Biochemist: The target is a nucleotidyltransferase domain-containing protein from Methanomicrobiales, possibly just one domain: MKEPDSLKSISVLTPSVLQVIIRRIVAATNPDKIILFGSYATGKPDKDSDLDLLVIMHSSEPRHRRAPIINRALAGLLIPKDILVYTPEEIEEWKDVPLAFITQVMKTGVVVYDKKQKVSEPGPV

The starting binder is a nanobody, numbered sequentially: QVQLVESGGGLVQAGGSLRLSCAASGSIGRIIAQGWYRQAPGKERELVAAINLHGITNYADSVKGRFTISRDNAKNTVYLQMNSLKPEDTAVYYCNFITLELDGDYYGLIIYWGKGTPVTVSS

Co-folded model of the target and the binder:
């Protein structure tokens, strides 16, 4: 049993773990934004919840080849996580398709890192 | 140090109503979601209702149509209106807040929990 908290069985995510994840992704990829989505962003995390992050960054690689650099940067962190990588151009391409997965993520997610802003209050995308 | 304070629980007859409140005391970071959970004796804690910063709500099937989650952002308070209460709603009800807290240059995620407020629904 690791460190106690009031919800050990529901969350393996601690404040410092998200911070480490963000810092490592930023160092590896210099992204435009990182967006939290999924159960943590909707208020429904349970013990099996993944930490769902969307990384928006420029890349010349096909979408399926973008995650490995991030997964290597996060090596050793055993928290369940699901990392998606989109380019700004792909976000723009899908913006007018309301039922597209990525459009839903942009509408319901929470920005947790933005390269273009001073550290500020998190808010809607 | 932030504490969540629940109020509004108690004993009520079946068919009655209660309104639970949960307010944060102290300086809290950016609230991104709030929820209500309940735990009956001998059972696992279960989600009852949740609301996120976009206003999107989710309810357990067992409470849909009877319970309504709402919030007052100015007061850092979340509410649960419980109507048409049944004996099977008897439990300790816990609120939670999911927050982003600035620590240095990056945000950390913190989940706060209330101490719980008992609700007993008599037949």
């Amino acid at each position: 049993m690791k460190e106690p908290d009031s919800l050990k069985s529901i969350s393996v995510l601690t404040p410092s773990v998200l911070q480490v994840i963000i810092r490592r992704i930023v160092a590896a990829t210099n992204p435009d934004k990182i967006i939290l989505f999924g159960s943590y962003a909707t208020g429904k995390p349970d013990k099996d919840s993944d930490l769902d992050l969307l990384v928006i960054m420029h890349s010349s690689e096909p979408r399926h080849r973008r995650a490995p650099i991030i997964n290597r940067a996060l090596a050793g962190l055993l928290i369940p996580k699901d990392i998606l990588v989109y380019t700004p151009e792909e976000i723009e391409e899908w913006k007018d398709v309301p039922l597209a997965f990525i459009t839903q993520v942009m509408k319901t997610g929470v920005v947790v890192y933005d390269k273009k802003q001073k550290v500020s209050e998190p808010g809607p995308v | 140090q932030v504490q969540l304070v629940e109020s509004g629980g108690g004993l009520v007859q079946a068919g009655g109503s209660l309104r639970l409140s949960c307010a944060a005391s102290g300086s809290i970071g950016r609230i991104i979601a709030q929820g209500w959970y309940r735990q009956a004796p001998g059972k696992e804690r279960e989600l009852v209702a949740a609301i996120n910063l976009h206003g999107i709500t989710n309810y357990a099937d067992s409470v849909k149509g009877r319970f309504t989650i709402s919030r007052d952002n100015a007061k850092n308070t979340v509410y649960l209106q419980m109507n048409s209460l049944k004996p099977e709603d008897t439990a300790v009800y816990y609120c939670n807040f999911i927050t982003l807290e600035l620590d240095g240059d990056y945000y950390g995620l913190i989940i706060y929990w209330g101490k719980g407020t008992p609700v007993t629904v008599s037949s």

Where is the site?

Structural biologist: It spans the target's helical residues around Q19 and T42, a loop through K44, a strand through V112 and the C-terminal tail. All structures and effects of sequence changes here are computed, not measured.

Biochemist: Should Q34T with D103L be avoided?

Structural biologist: No, predicted binding improves greatly, and this mutant becomes the incumbent. The start has no reliable pose. Now L103, in CDR3, packs against the target's P15 and Q19, with a backbone hydrogen bond to Q19, while T34 in CDR1 makes no consistent contact. Leucine plausibly suits proline's nonpolar ring better than aspartate, but neither substitution is isolated.

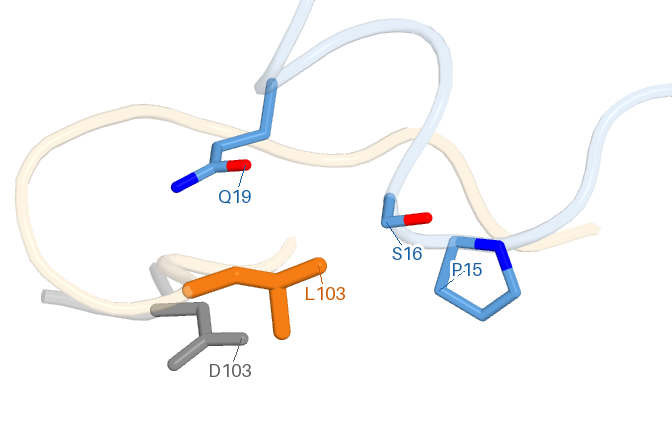
D103L beside target P15, S16 and Q19, with the old side chain gray, the new one orange and target residues blue. Here and below, any dashes link polar atoms that lie close in one sampled model; the text follows the consensus of the predictions, so the two can differ.

Biochemist: Is D105P a favourable change?

Structural biologist: It's predicted to be neutral, so the incumbent stays. In CDR3, D105 only grazes the target's V119, and proline grazes Q19 and V119, so little seems at stake. The binder's N52 also loses its hydrogen bond to the target's A41 backbone, at no evident cost.

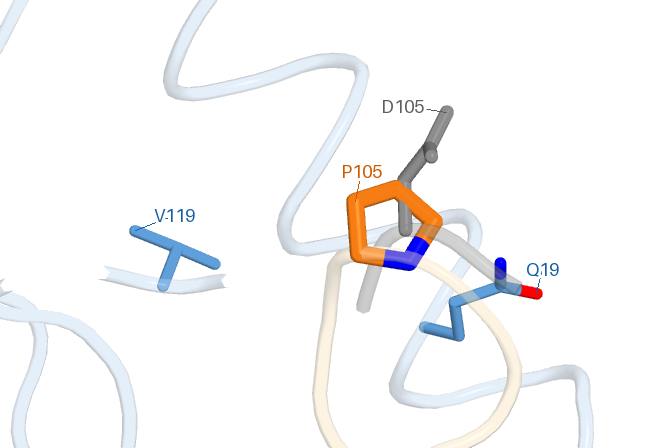
D105P with target Q19 and V119.

Biochemist: Would N52E with Y106F hurt?

Structural biologist: Yes, it's predicted to hurt badly, leaving no reliable pose. N52, in CDR2, bonds to the target's A41 backbone and touches T42, while Y106, in CDR3, lies against Q19, I22, R23 and Y113. Glutamate adds charge and phenylalanine removes a hydroxyl; either could be responsible.

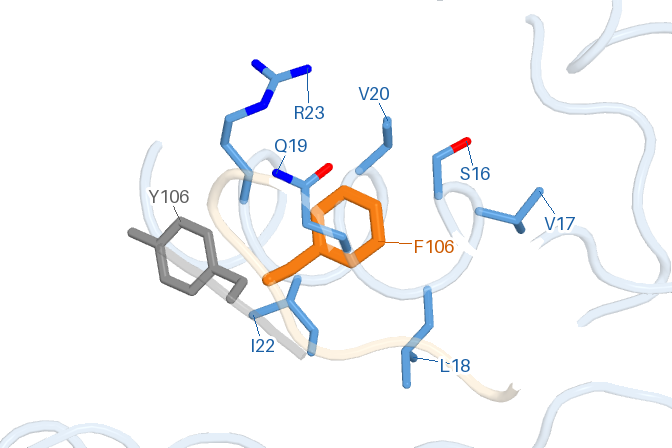
Y106F, laid onto the earlier pose, near target Q19, I22 and R23.

Biochemist: Briefly: I32R and binding?

Structural biologist: It severely impairs predicted binding, and the model can't place the binder confidently. I32, in CDR1, rests on the target's V110. A long, charged arginine probably fits that hydrophobic spot poorly.

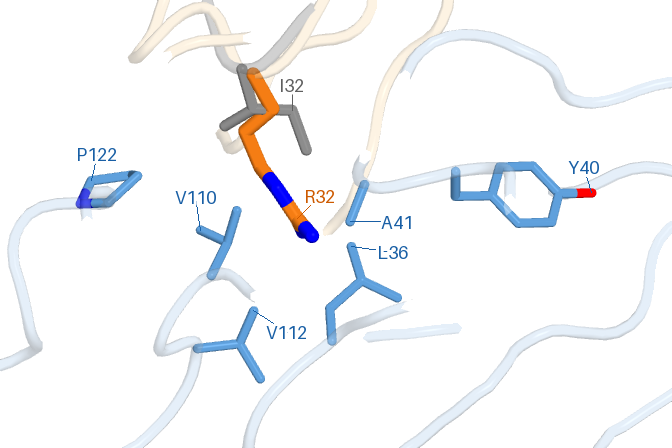
I32R, laid onto the earlier pose, near target L36, A41 and V110.

Biochemist: Weaker or stronger with L102E and Y106Q?

Structural biologist: Much weaker in the prediction, with no dependable pose. In CDR3, L102 touches the target's V119, and Y106 covers the patch around I22. Both substitutions trade nonpolar surface for polar groups, so I can't separate their effects.

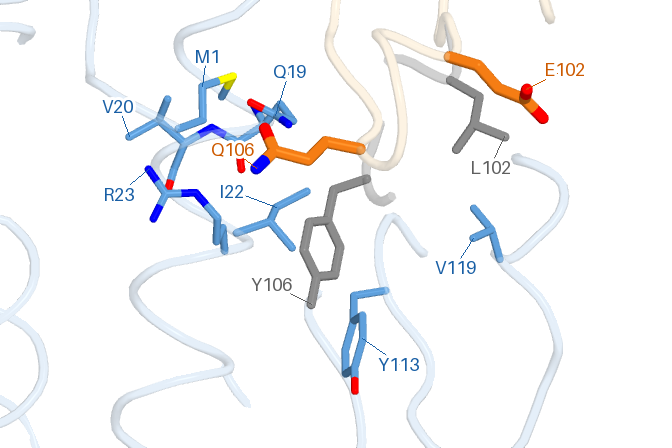
Y106Q and L102E, laid onto the earlier pose, near target Q19, I22, R23 and V119.

Biochemist: Should we steer clear of N52P with L100I?

Structural biologist: Yes, predicted binding drops steeply and the pose becomes uncertain. Proline lacks the amide side chain N52 offers near the target's A41, and it constrains the backbone. Isoleucine branches earlier than leucine, which might upset the fit of CDR3's L100 against the target's V112 and P122. Either could account for it.

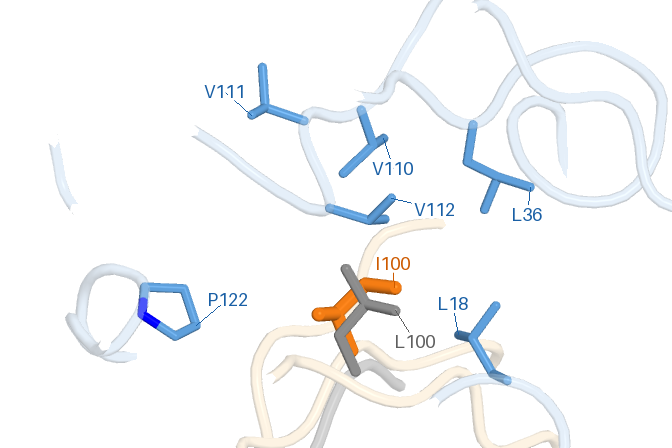
L100I near target V110, V112 and P122.

Biochemist: Is I32V favourable?

Structural biologist: No, it's predicted to be strongly unfavourable. Yet valine still meets the target's V110 and adds A41, and the binder's framework R45 gains the target's L7. Those contacts don't explain the loss. With arginine also faring badly, isoleucine's particular size and shape may matter.

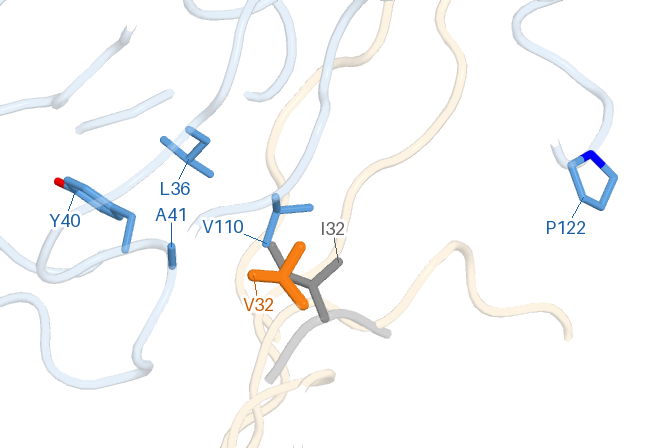
I32V near target Y40, A41 and V110.

Biochemist: Would Y106I hurt?

Structural biologist: Yes, severely in the model, and no convincing pose remains. This substitution stands alone, so it shows that position 106 matters. Hydrophobicity seems insufficient: isoleucine probably can't reproduce tyrosine's reach across the target's Q19, I22, R23 and Y113.

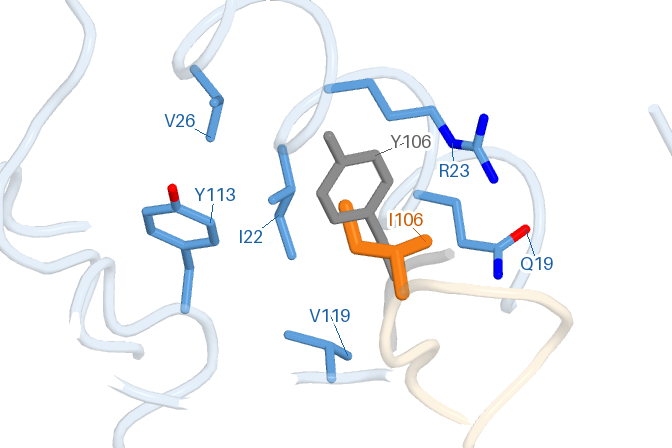
Y106I near target Q19, I22, R23 and Y113.

Biochemist: What about R30N with Y106S?

Structural biologist: Predicted binding is heavily impaired, again without a reliable pose. R30, in CDR1, forms a salt bridge with the target's E121 and lies against P122. Asparagine lacks that charge, and serine lacks Y106's ring. The missing ring could be enough, given Y106I, but this pair can't establish that.

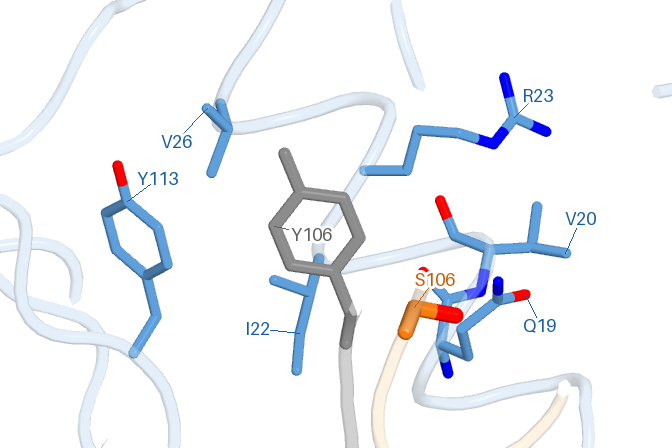
Y106S, laid onto the earlier pose, near target Q19, I22, R23 and Y113.

Biochemist: Weaker or stronger with R30Y?

Structural biologist: Stronger, by prediction, and it becomes the incumbent. Tyrosine gives up the salt bridge to the target's E121, keeps P122 and adds G123. A flat ring against proline and glycine may be worth more than an ion pair competing with water.

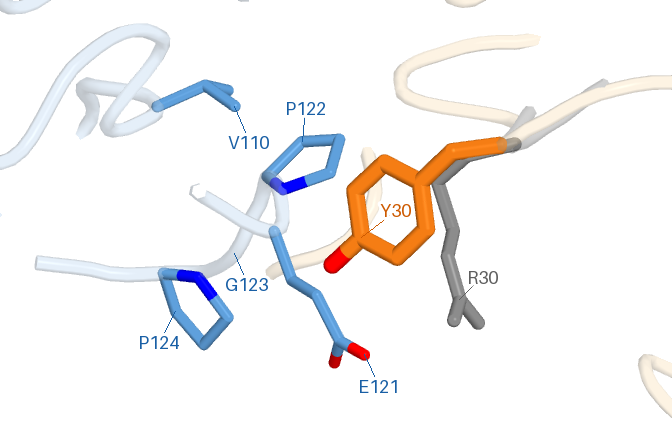
R30Y beside target E121, P122 and G123.

Biochemist: Should N52S be avoided?

Structural biologist: Not necessarily; it's predicted to be neutral, and isn't kept. In this incumbent N52 simply rests on the target's T42, while serine brushes A41 and T42. A smaller polar residue seems adequate.

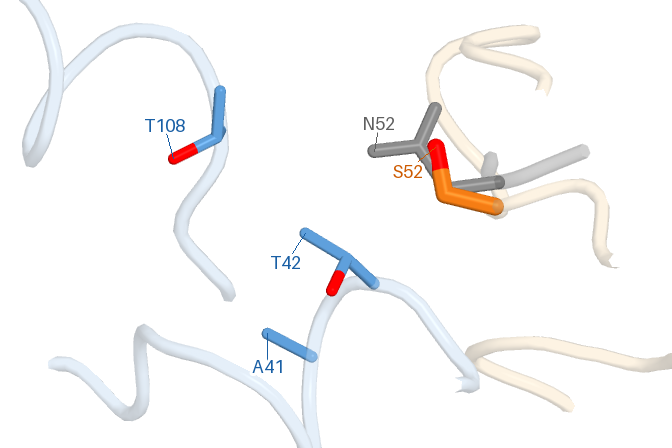
N52S near target A41, T42 and T108.

Biochemist: Is L102Y a favourable change?

Structural biologist: No, it's very unfavourable in the prediction. Neither leucine nor tyrosine holds a steady target contact here. Elsewhere, the binder's N58 loses its hydrogen bond to the target's K44, and the binder's L109 loses its backbone bond to P15. That suggests an indirect effect, perhaps through CDR3's shape.

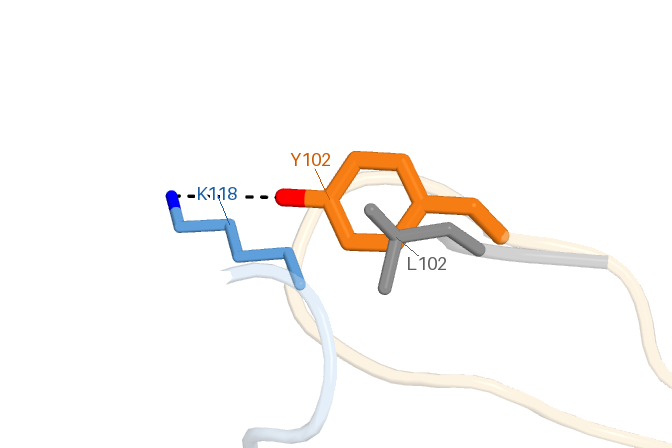
L102Y near target K118, with the old binder laid onto the new pose.

Biochemist: Would N52S, N58Y and L102Y together hurt?

Structural biologist: No, they're predicted to help, and all three enter the incumbent. S52 keeps the contact with the target's T42. In CDR2, Y58 lies against K44, as asparagine did, but without the hydrogen bond. Y102 now reaches V119, and the binder's D105 gains packing and a hydrogen bond with Q19, plus a salt bridge with R23.

Separately, N52S is neutral and L102Y harmful in the predictions, so context matters. Y58 may compensate by laying its ring along the lysine's hydrocarbon stem, but it is never tried alone.

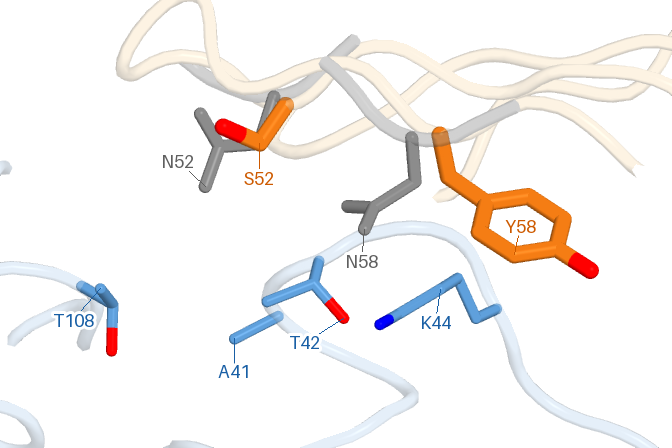
N52S and N58Y near target A41, T42, K44 and T108.

Biochemist: Briefly: Y106H with I110V?

Structural biologist: It greatly impairs predicted binding, leaving the pose unresolved. Y106 now also touches the target's V26, and histidine offers that patch a smaller, more polar ring. Valine shortens I110, the CDR3 residue resting on the target's P15. Both could cost packing.

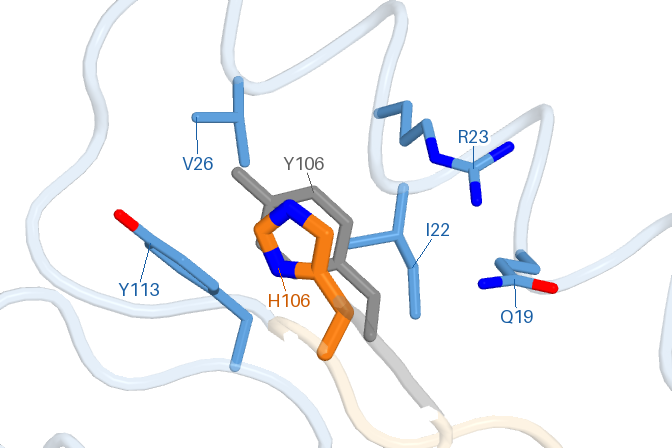
Y106H near target Q19, I22, R23, V26 and Y113.

Biochemist: Weaker or stronger with L53F?

Structural biologist: Far weaker, the model predicts, with no trustworthy pose. L53, in CDR2, sits against the target's V110 and P124. Phenylalanine is also hydrophobic, so its bulk and flat shape are the likelier problem.

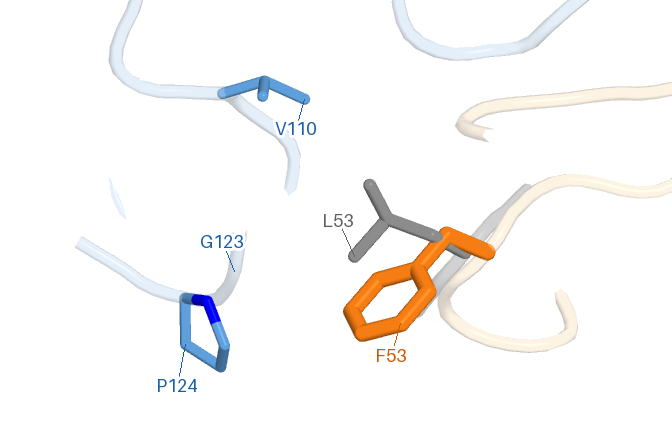
L53F near target V110, G123 and P124.

Biochemist: Should H54W with L103F be avoided?

Structural biologist: Yes, predicted binding falls sharply and the binder has no confident placement. H54, in CDR2, hydrogen-bonds to the target backbone at K107, T108 and G109, and packs against T108 and P124. Tryptophan is unlikely to preserve that geometry, and phenylalanine may crowd L103's place beside P15 and Q19. The blame can't be divided.

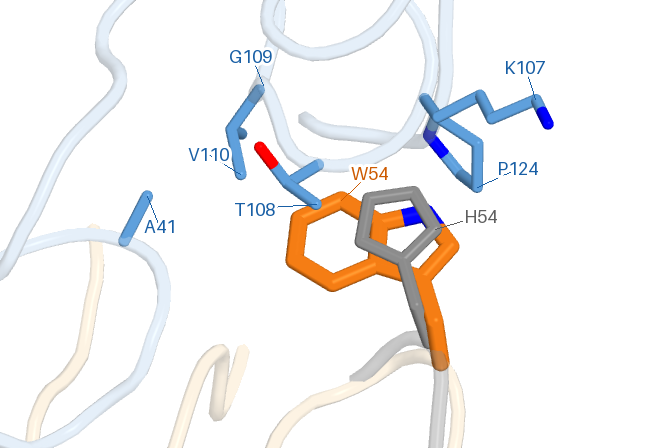
H54W near target K107, T108, G109 and P124.

Biochemist: Which design comes out best overall?

Structural biologist: The one carrying R30Y, Q34T, N52S, N58Y, L102Y and D103L. It has a confident modelled interface and is predicted to bind far better than the start: QVQLVESGGGLVQAGGSLRLSCAASGSIGYIIATGWYRQAPGKERELVAAISLHGITYYADSVKGRFTISRDNAKNTVYLQMNSLKPEDTAVYYCNFITLEYLGDYYGLIIYWGKGTPVTVSS

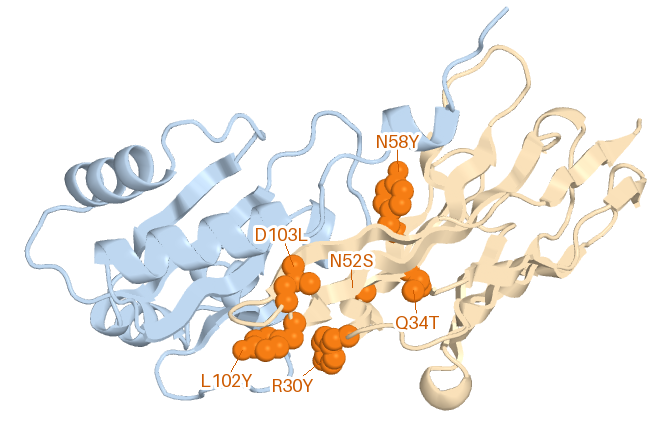
The final complex, target pale blue and binder pale orange, with side chains that differ from the start as orange spheres.

Biochemist: So what does this target want from a binder?

Structural biologist: The predictions favour closely fitted nonpolar packing, supported by backbone hydrogen bonds. In CDR3, that means tyrosine at 106 on the helix around the target's I22, leucine at 103 by P15 and Q19, and leucine at 100 on V112 and P122. The binder's Y107 and L109, never varied, pair backbone to backbone with the target's Q19 and P15.

In CDR1, they favour tyrosine at 30 against the target's tail and isoleucine at 32 on V110. In CDR2, they favour leucine at 53, histidine at 54 for the target backbone around T108, and a small polar residue at 52. Tyrosines at 58 and 102 are supported only together, alongside S52.

Avoid charging or shortening I32, enlarging L53, or introducing Y102 alone. Every mutant replacing Y106 also fares far worse, though only Y106I isolates that position. Even a conservative hydrophobic substitution can carry a large predicted cost here.